# Point mutations in a minibinder against bacterial steroid Delta-isomerase

The target was bacterial steroid Delta-isomerase.

Target sequence: MPSETTMRTAMQAYLDALNNRDVARIIALFAEGGTVEDPVGSGVHDARPGLTRLVGGLPDGATFTLDTPIRASHGSGAAMAFTVRMVLDGKPIQIRSLDVMQFDDEGLITEMKAYYGPSDITS

Starting binder sequence: SDPVLGLSPPYRQRVVARYAREQGMDDAERVLLYIGFLLVAPDIVEAKGLEVTEDDPEPLLEVAAEIAQ

A model of the two together, with the target as the first chain:
Amino acid sequence: MPSETTMRTAMQAYLDALNNRDVARIIALFAEGGTVEDPVGSGVHDARPGLTRLVGGLPDGATFTLDTPIRASHGSGAAMAFTVRMVLDGKPIQIRSLDVMQFDDEGLITEMKAYYGPSDITS
Amino acid sequence: SDPVLGLSPPYRQRVVARYAREQGMDDAERVLLYIGFLLVAPDIVEAKGLEVTEDDPEPLLEVAAEIAQ
Repeated sequence: MPSETTMRTAMQAYLDALNNRDVARIIALFAEGGTVEDPVGSGVHDARPGLTRLVGGLPDGATFTLDTPIRASHGSGAAMAFTVRMVLDGKPIQIRSLDVMQFDDEGLITEMKAYYGPSDITS
Repeated sequence: SDPVLGLSPPYRQRVVARYAREQGMDDAERVLLYIGFLLVAPDIVEAKGLEVTEDDPEPLLEVAAEIAQ
């Protein structure tokens, strides 16, 4: 079972990799066969190829700002809330996302679910 | 080249934006289309055997429609 410190460190590394467009770093955080659902309800995909495309395709200047302290747990899950700020088709957009991760015993992410509904997307 | 489908980023963005405008999408729908396009468009292209080029927007519009449904 991963330690609280291991999970907090991985969550921070995930956020840092997004802000730095560091594809190699973000996919290294995931177990082989790990999944992403972003947002929840849109379908489940293999995380390593999916995040390669997602991070590689982010608009220039996109930022990811932590809204509250990262939450670890007494188990193998952690969560964080952050705001995405980006420009899509000339229009500034914000997404308030709550990302919930599950971890394996080696501290790799096996499942990421991003929670944001229509009211969490604003301009 | 674009890491998504080998298209120029301005071209891909224009076609996706065109689809969103034609469908009257609000901001939430546009974000879902954009994220979905990044996550799954290559898989849809492969699964459907589509030929995606900058000479013909229709295959890319078909991908956008698949993602949006």

All structures and binding effects described here were computed, and experiments might show something different.

## Design 1: p.Val40Asp

Bearing the p.Val40Asp substitution, the binder was predicted to bind the target more strongly. Val40, in binder helix 2, had rested against target His45, whereas aspartate formed a hydrogen bond with it. A polar partner probably suited the imidazole ring better, although contacts also shifted elsewhere along the helix. The mutation was carried forward.

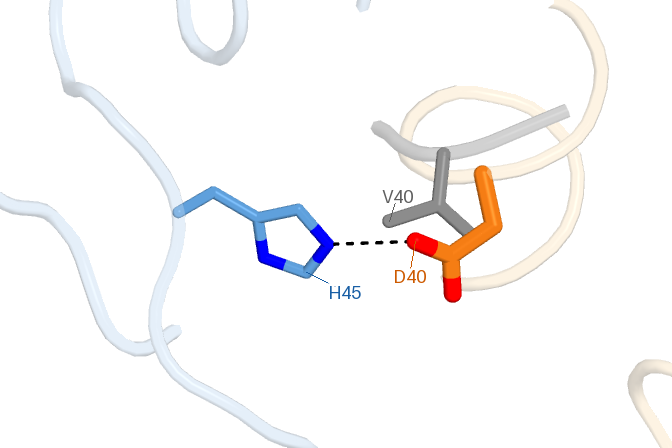
The p.Val40Asp site and target His45, with the old side chain in gray, the new one in orange and the target in blue. In every panel, a dashed line is a polar contact in that particular model; the text goes by what most predictions agree on, which may be fewer bonds.

## Design 2: p.Ala28Met

In the p.Ala28Met variant, the modelled interaction with the target was preserved at about the level of the best design so far. Ala28, early in binder helix 2, lay against target Pro118 and Ile121, and methionine extended this contact to Tyr116 and Gly117. Binder Asp27 and Val31 lost some packing, which may have offset the gain. Alanine was retained.

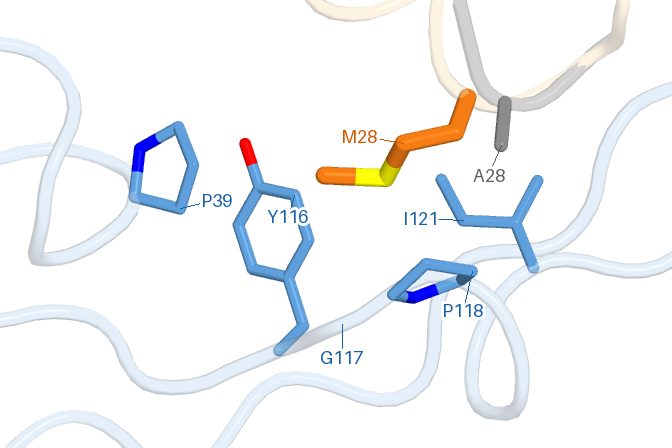
The p.Ala28Met site with target Pro39, Tyr116, Gly117, Pro118 and Ile121.

## Design 3: p.Arg12Glu

The p.Arg12Glu form of the binder was predicted to grip the target about as tightly. Arg12, in binder helix 1, had only grazed target Gly56 and Gly57, so there was probably little to lose when glutamate made no lasting contact. A salt bridge from binder Asp43 to target Arg53 also disappeared, without evident cost. The mutation was not kept.

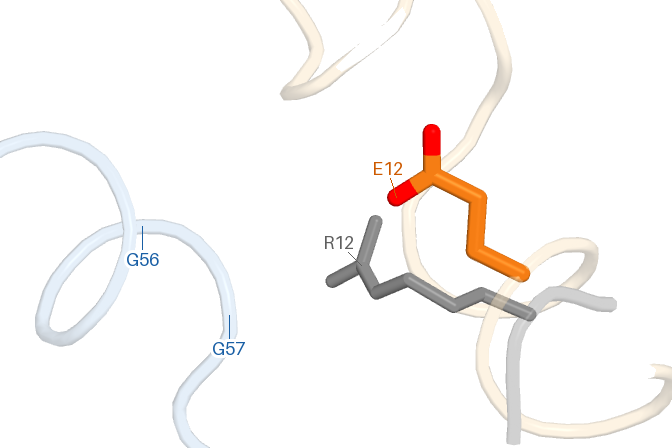
The p.Arg12Glu site with target Gly56 and Gly57.

## Design 4: p.Asp27Leu

With the p.Asp27Leu substitution, the binder's predicted binding strength was essentially unchanged. At the start of binder helix 2, Asp27 had formed a salt bridge with target Lys91 and a hydrogen bond with Ser123. Leucine instead leaned on target Ile121, Thr122 and Ser123, while binder Arg30 gained a salt bridge to target Asp89 and some neighbouring contacts lapsed. The exchange appeared roughly even, and aspartate stayed.

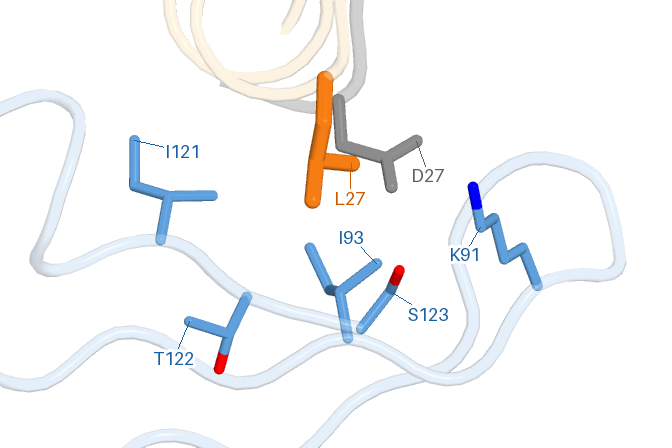
The p.Asp27Leu site with target Lys91, Ile93, Ile121, Thr122 and Ser123.

## Design 5: p.Gly6Arg

In the p.Gly6Arg variant, the computed interaction with the target was strengthened. Neither glycine nor arginine at this position in the binder's N-terminal loop kept in contact with the target. Nearby, binder Leu5 replaced Val4 against target Arg53. Removing a flexible glycine may have altered the loop's preferred shape, but the contacts did not establish a cause. The mutation joined p.Val40Asp in the best design so far.

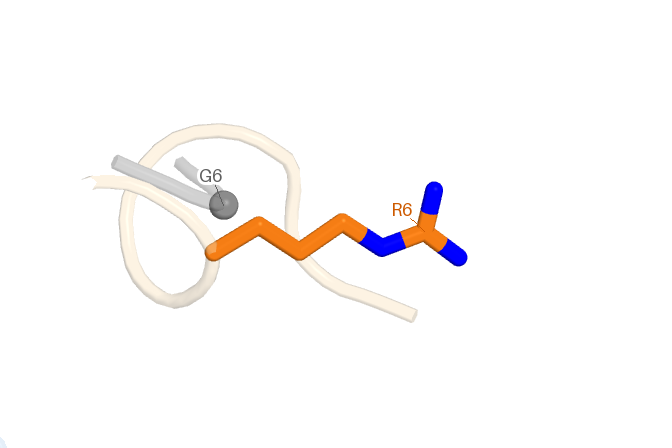
The p.Gly6Arg site, with no target residue near enough to be shown.

## Design 6: p.Asp43Val

The p.Asp43Val form of the binder was predicted to hold the target less tightly. Asp43, in binder helix 2, had formed a salt bridge with target Arg53, which valine only brushed. The loss probably arose because a short hydrocarbon side chain could neither pair with the positive charge nor compensate through packing. Aspartate was retained.

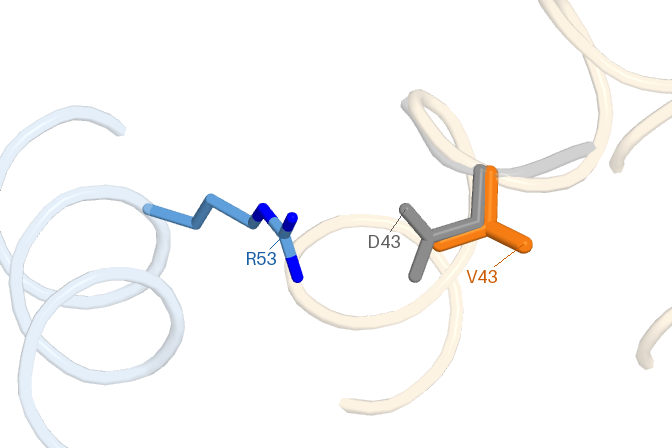
The p.Asp43Val site with target Arg53.

## Design 7: p.Arg30Met

Carrying the p.Arg30Met substitution, the binder was expected to bind the target more strongly. Arg30, in binder helix 2, had donated a hydrogen bond to the backbone of target Leu88, whereas methionine packed against that residue. Binder Gln13 gained a hydrogen bond to the target Gly57 backbone and contact with target Pro59, and binder Tyr34 settled against Gly57, although binder Ala28 left target Pro118.

A flexible, uncharged side chain plausibly fitted better beside the target's hydrophobic Leu88 and positive Lys91. This became the best design so far.

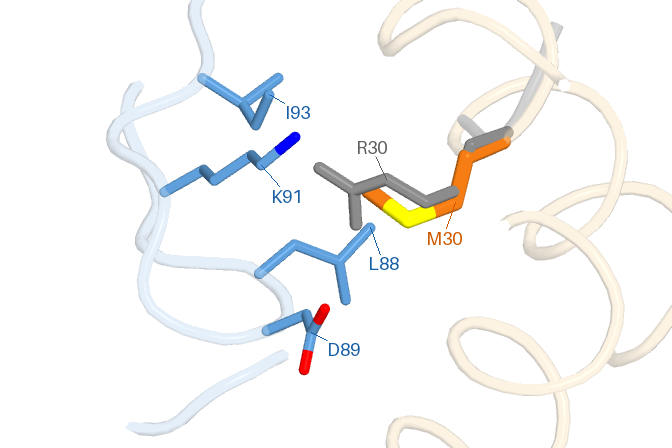
The p.Arg30Met site with target Leu88, Asp89, Lys91 and Ile93.

## Design 8: p.Asp43Leu

In the p.Asp43Leu variant, the predicted interaction with the target was weakened. The salt bridge to target Arg53 gave way to glancing contacts with His45 and Arg53, and binder Arg12 and Gln13 lost their hydrogen bonds to the target backbone. Like the valine result, this suggested that hydrophobic bulk could not replace the negative charge. The mutation was discarded.

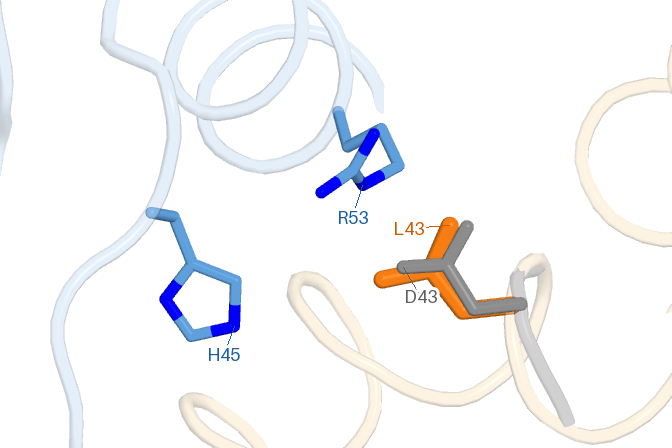
The p.Asp43Leu site with target His45 and Arg53.

## Design 9: p.Leu38Trp

The p.Leu38Trp form of the binder was predicted to grip the target far less tightly. Leu38, midway along binder helix 2, sat against target Leu54 and Gly57. Tryptophan kept those contacts, reached target Leu58, Met86 and Leu88, and hydrogen-bonded to the Gly57 backbone.

Despite other gains, binder Pro9 lost its packing against target Gly57, binder Gln13 its hydrogen bond to that residue, and binder Met30 its contact with target Leu88. The large indole may have won its contacts by displacing other parts of the binder. Leucine was retained.

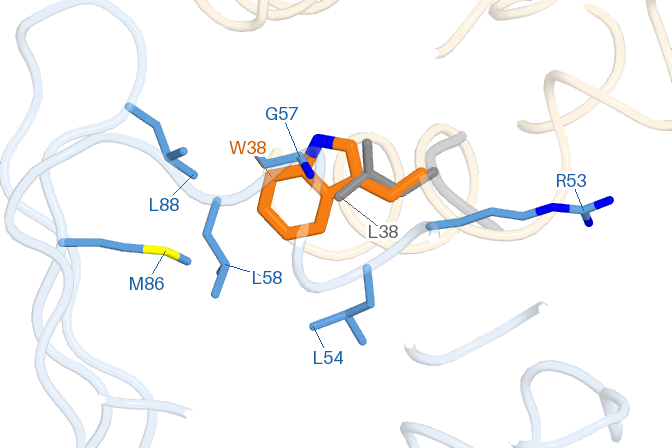
The p.Leu38Trp site with target Arg53, Leu54, Gly57, Leu58, Met86 and Leu88.

## Design 10: p.Leu38Phe

Bearing the p.Leu38Phe substitution, the binder was predicted to bind the target less strongly. Phenylalanine kept leucine's contact with target Gly57 but not with Leu54. Binder Pro9, Arg12 and Gln13 all lost contacts, although the start of helix 2 gained some. Both aromatic replacements thus seemed to disturb the seating of helix 1, and leucine again stayed.

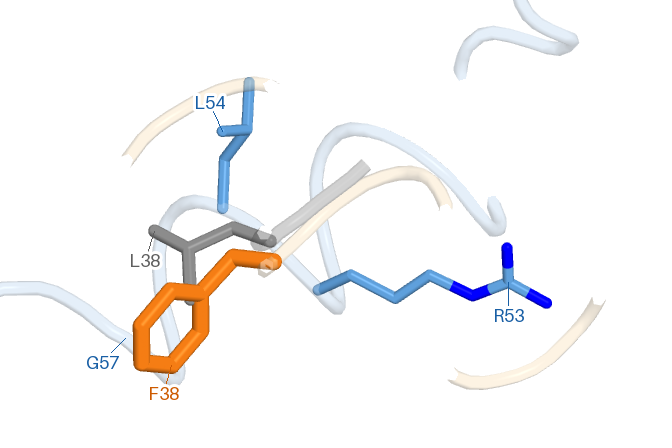
The p.Leu38Phe site with target Arg53, Leu54 and Gly57.

## Design 11: p.Ala47Glu

In the p.Ala47Glu variant, the modelled interaction with the target was maintained. Ala47 lay late in binder helix 2 without a persistent target contact, and the added carboxylate found no partner either. The mutation was not adopted.

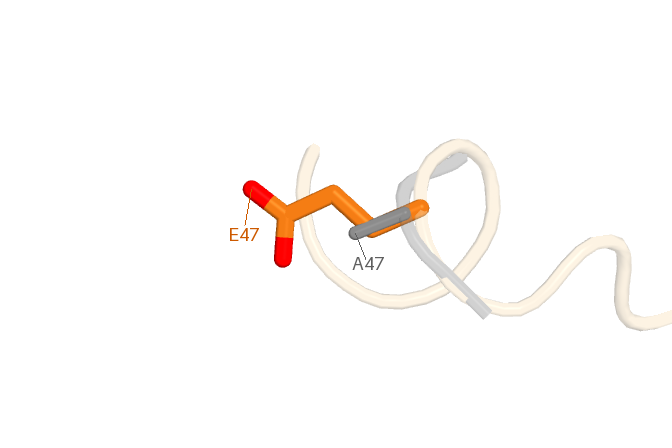
The p.Ala47Glu site, with no target residue close enough to be drawn.

## Design 12: p.Ala47Arg

The p.Ala47Arg form of the binder was expected to hold the target about as tightly. Despite its length, arginine engaged the target no more than alanine had. Tolerance of either charge was consistent with a position outside the interface, and alanine remained.

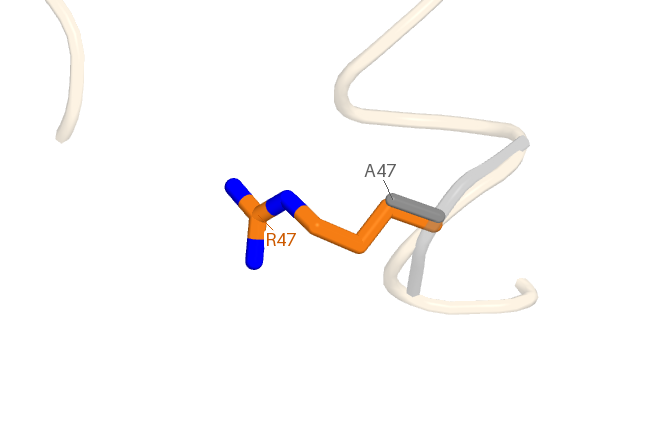
The p.Ala47Arg site, with no target residue near enough to appear.

## Design 13: p.Asp2Glu

With the p.Asp2Glu substitution, the binder bound the target with much the same computed strength. Asp2, in the binder's N-terminal loop, had scarcely reached target Arg53, whereas the longer glutamate formed a salt bridge with it. An ion pair from a potentially mobile chain end may have added little, especially as binder Asp43 already paired with that arginine. The mutation was not kept.

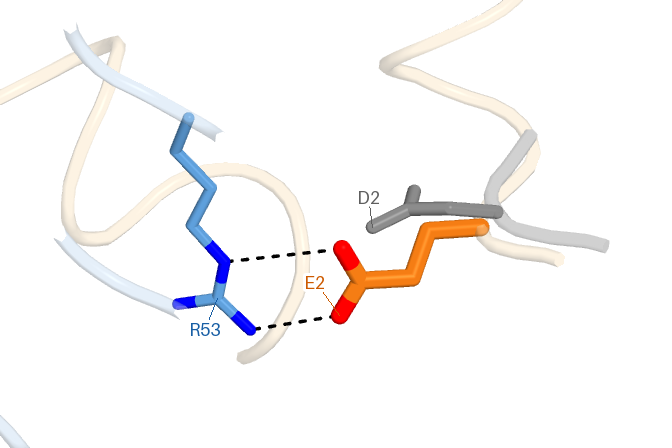
The p.Asp2Glu site with target Arg53.

## Design 14: p.Asp43Glu

In the p.Asp43Glu variant, the predicted interaction with the target was preserved. Glutamate, like aspartate, formed a salt bridge with target Arg53. Set beside the valine and leucine results, this implied that charge mattered more than length here, although the bridge had lapsed without penalty in the p.Arg12Glu design. Aspartate was retained.

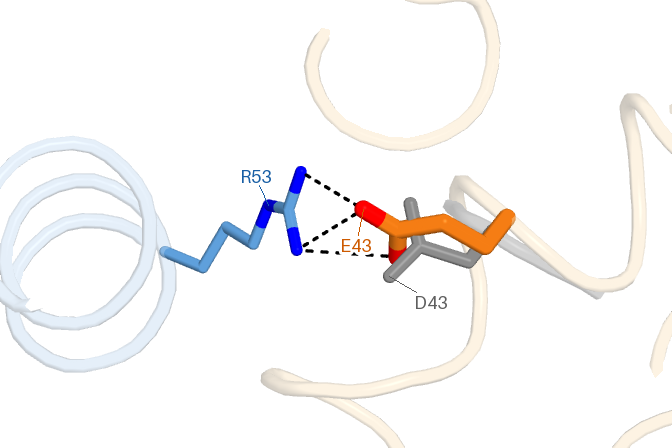
The p.Asp43Glu site with target Arg53.

## Design 15: p.Ala28Arg

The p.Ala28Arg form of the binder was predicted to grip the target about as tightly as the best design so far. Binder Ala28 now touched only target Ile121, while arginine lay against both Pro118 and Ile121 and hydrogen-bonded to their backbones. The cost of ordering and partly desolvating a long, charged side chain may have cancelled the benefit. Alanine stayed.

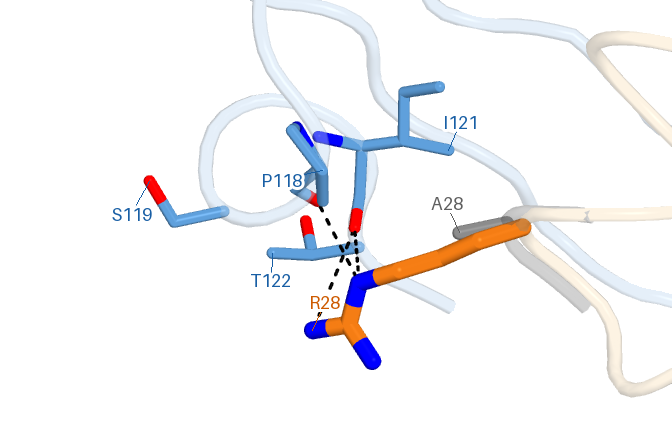
The p.Ala28Arg site with target Pro118, Ser119, Ile121 and Thr122.

## Design 16: p.Leu39Trp

Carrying the p.Leu39Trp substitution, the binder was expected to bind the target less strongly. Leu39, in binder helix 2, nestled against target His45, Gly50 and Leu54, with a backbone hydrogen bond to Arg53. Tryptophan kept these and added target Val36, Asp38 and Leu51, including a hydrogen bond to the Asp38 backbone, while binder Tyr34 lost its packing against target Gly57. Crowding was possible, but the contacts did not clearly explain the decline. The mutation was discarded.

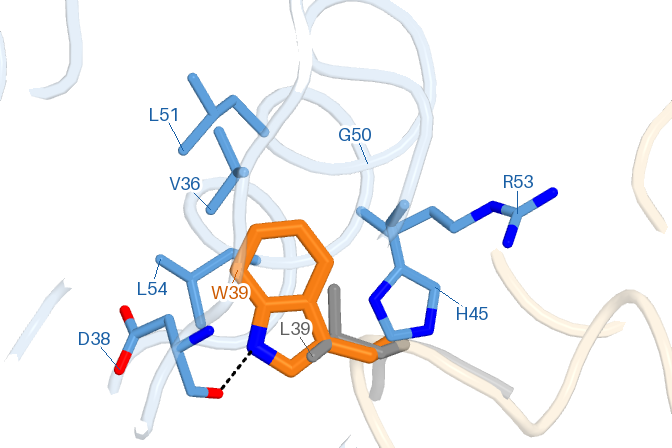
The p.Leu39Trp site with target Val36, Asp38, His45, Gly50, Leu51, Arg53 and Leu54.

## Design 17: p.Leu32Phe

In the p.Leu32Phe variant, the computed interaction with the target was largely unchanged. Leu32, in binder helix 2, contacted target Pro39, and phenylalanine also spread over target Tyr116, Gly117, Pro118 and Ile121. As at binder position 28, covering more of this patch brought no evident advantage. Leucine was retained.

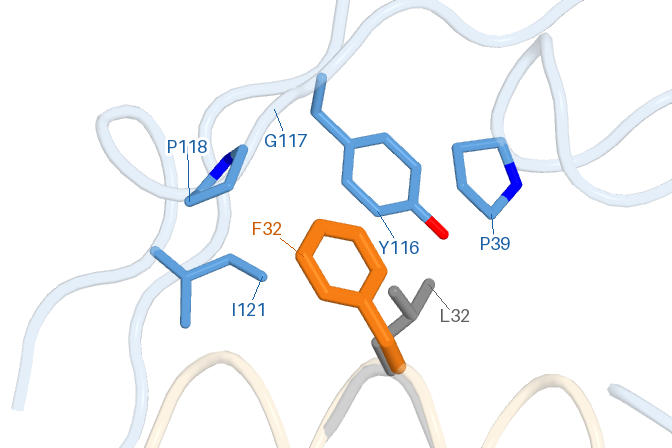
The p.Leu32Phe site with target Pro39, Tyr116, Gly117, Pro118 and Ile121.

## Design 18: p.Ala17Lys

The p.Ala17Lys form of the binder was predicted to hold the target about as tightly. Ala17, in binder helix 1, rested against target Asp89, and lysine added a salt bridge to that residue and a hydrogen bond to its backbone. Binder Arg21 lost its own salt bridge to the same aspartate, so one positive partner apparently just replaced another. The mutation was not adopted.

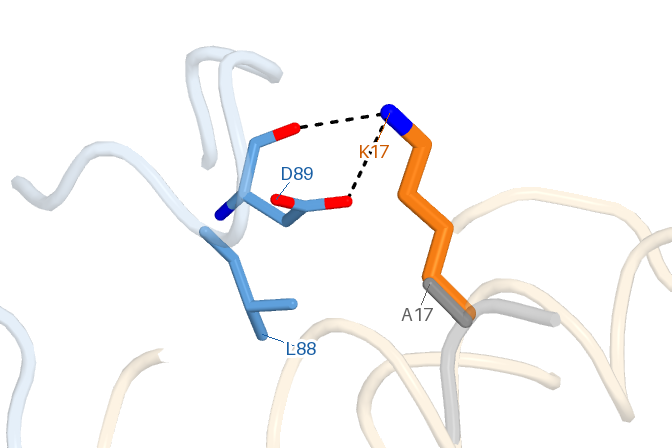
The p.Ala17Lys site with target Leu88 and Asp89.

## Design 19: p.Ala28Ile

Bearing the p.Ala28Ile substitution, the binder bound the target with about the same predicted strength. Isoleucine added target Pro118 to alanine's contact with Ile121. Binder Leu32 also reached target Ile121, but binder Val31 parted from target Ile95, possibly balancing the gains. Alanine was retained.

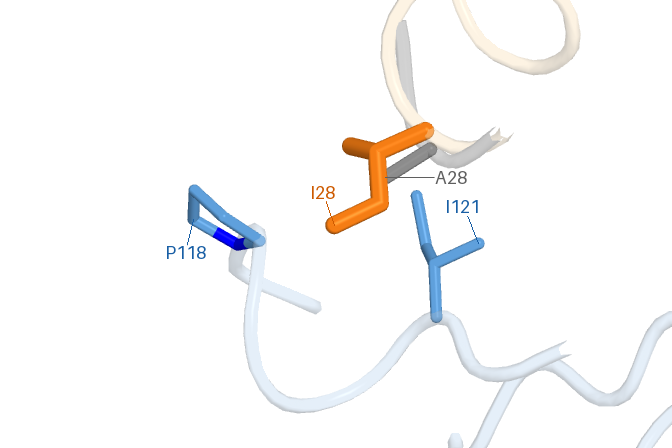
The p.Ala28Ile site with target Pro118 and Ile121.

## Final design: p.Gly6Arg, p.Arg30Met and p.Val40Asp

Design 7 was the best overall. It was predicted to bind far more strongly than the starting binder, and its interface was modelled with confidence.

Final binder sequence: SDPVLRLSPPYRQRVVARYAREQGMDDAEMVLLYIGFLLDAPDIVEAKGLEVTEDDPEPLLEVAAEIAQ

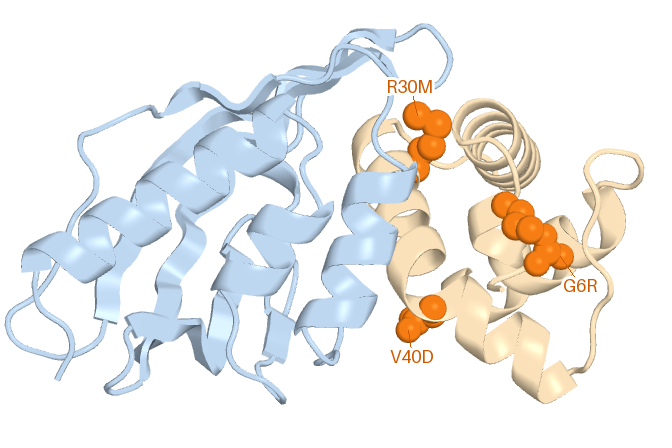
The final complex, with the target in pale blue, the binder in pale orange and the side chains of binder Arg6, Met30 and Asp40 as orange spheres.

## What the predictions favored

Binder helix 2 carried most of the interface, with Val31, Tyr34, Ile35, Leu38 and Leu39 forming a largely hydrophobic face, while helix 1 added contacts around target Gly57 and Asp89. The predictions favored leucine at binder positions 38 and 39, and uncharged methionine at position 30 beside target Leu88. They also favored a hydrogen-bonding aspartate at position 40 for target His45, and either acidic residue at position 43 for target Arg53. Arginine was preferred to glycine at binder position 6, for reasons that remained unclear.

Larger side chains at binder positions 28 and 32, new salt bridges from positions 2 and 17, and charge changes at positions 12, 27 and 47 gave no clear predicted benefit. The changes to avoid were hydrophobic replacement of the acid at position 43, aromatic rings at position 38 and tryptophan at position 39, even where the new side chain touched more of the target.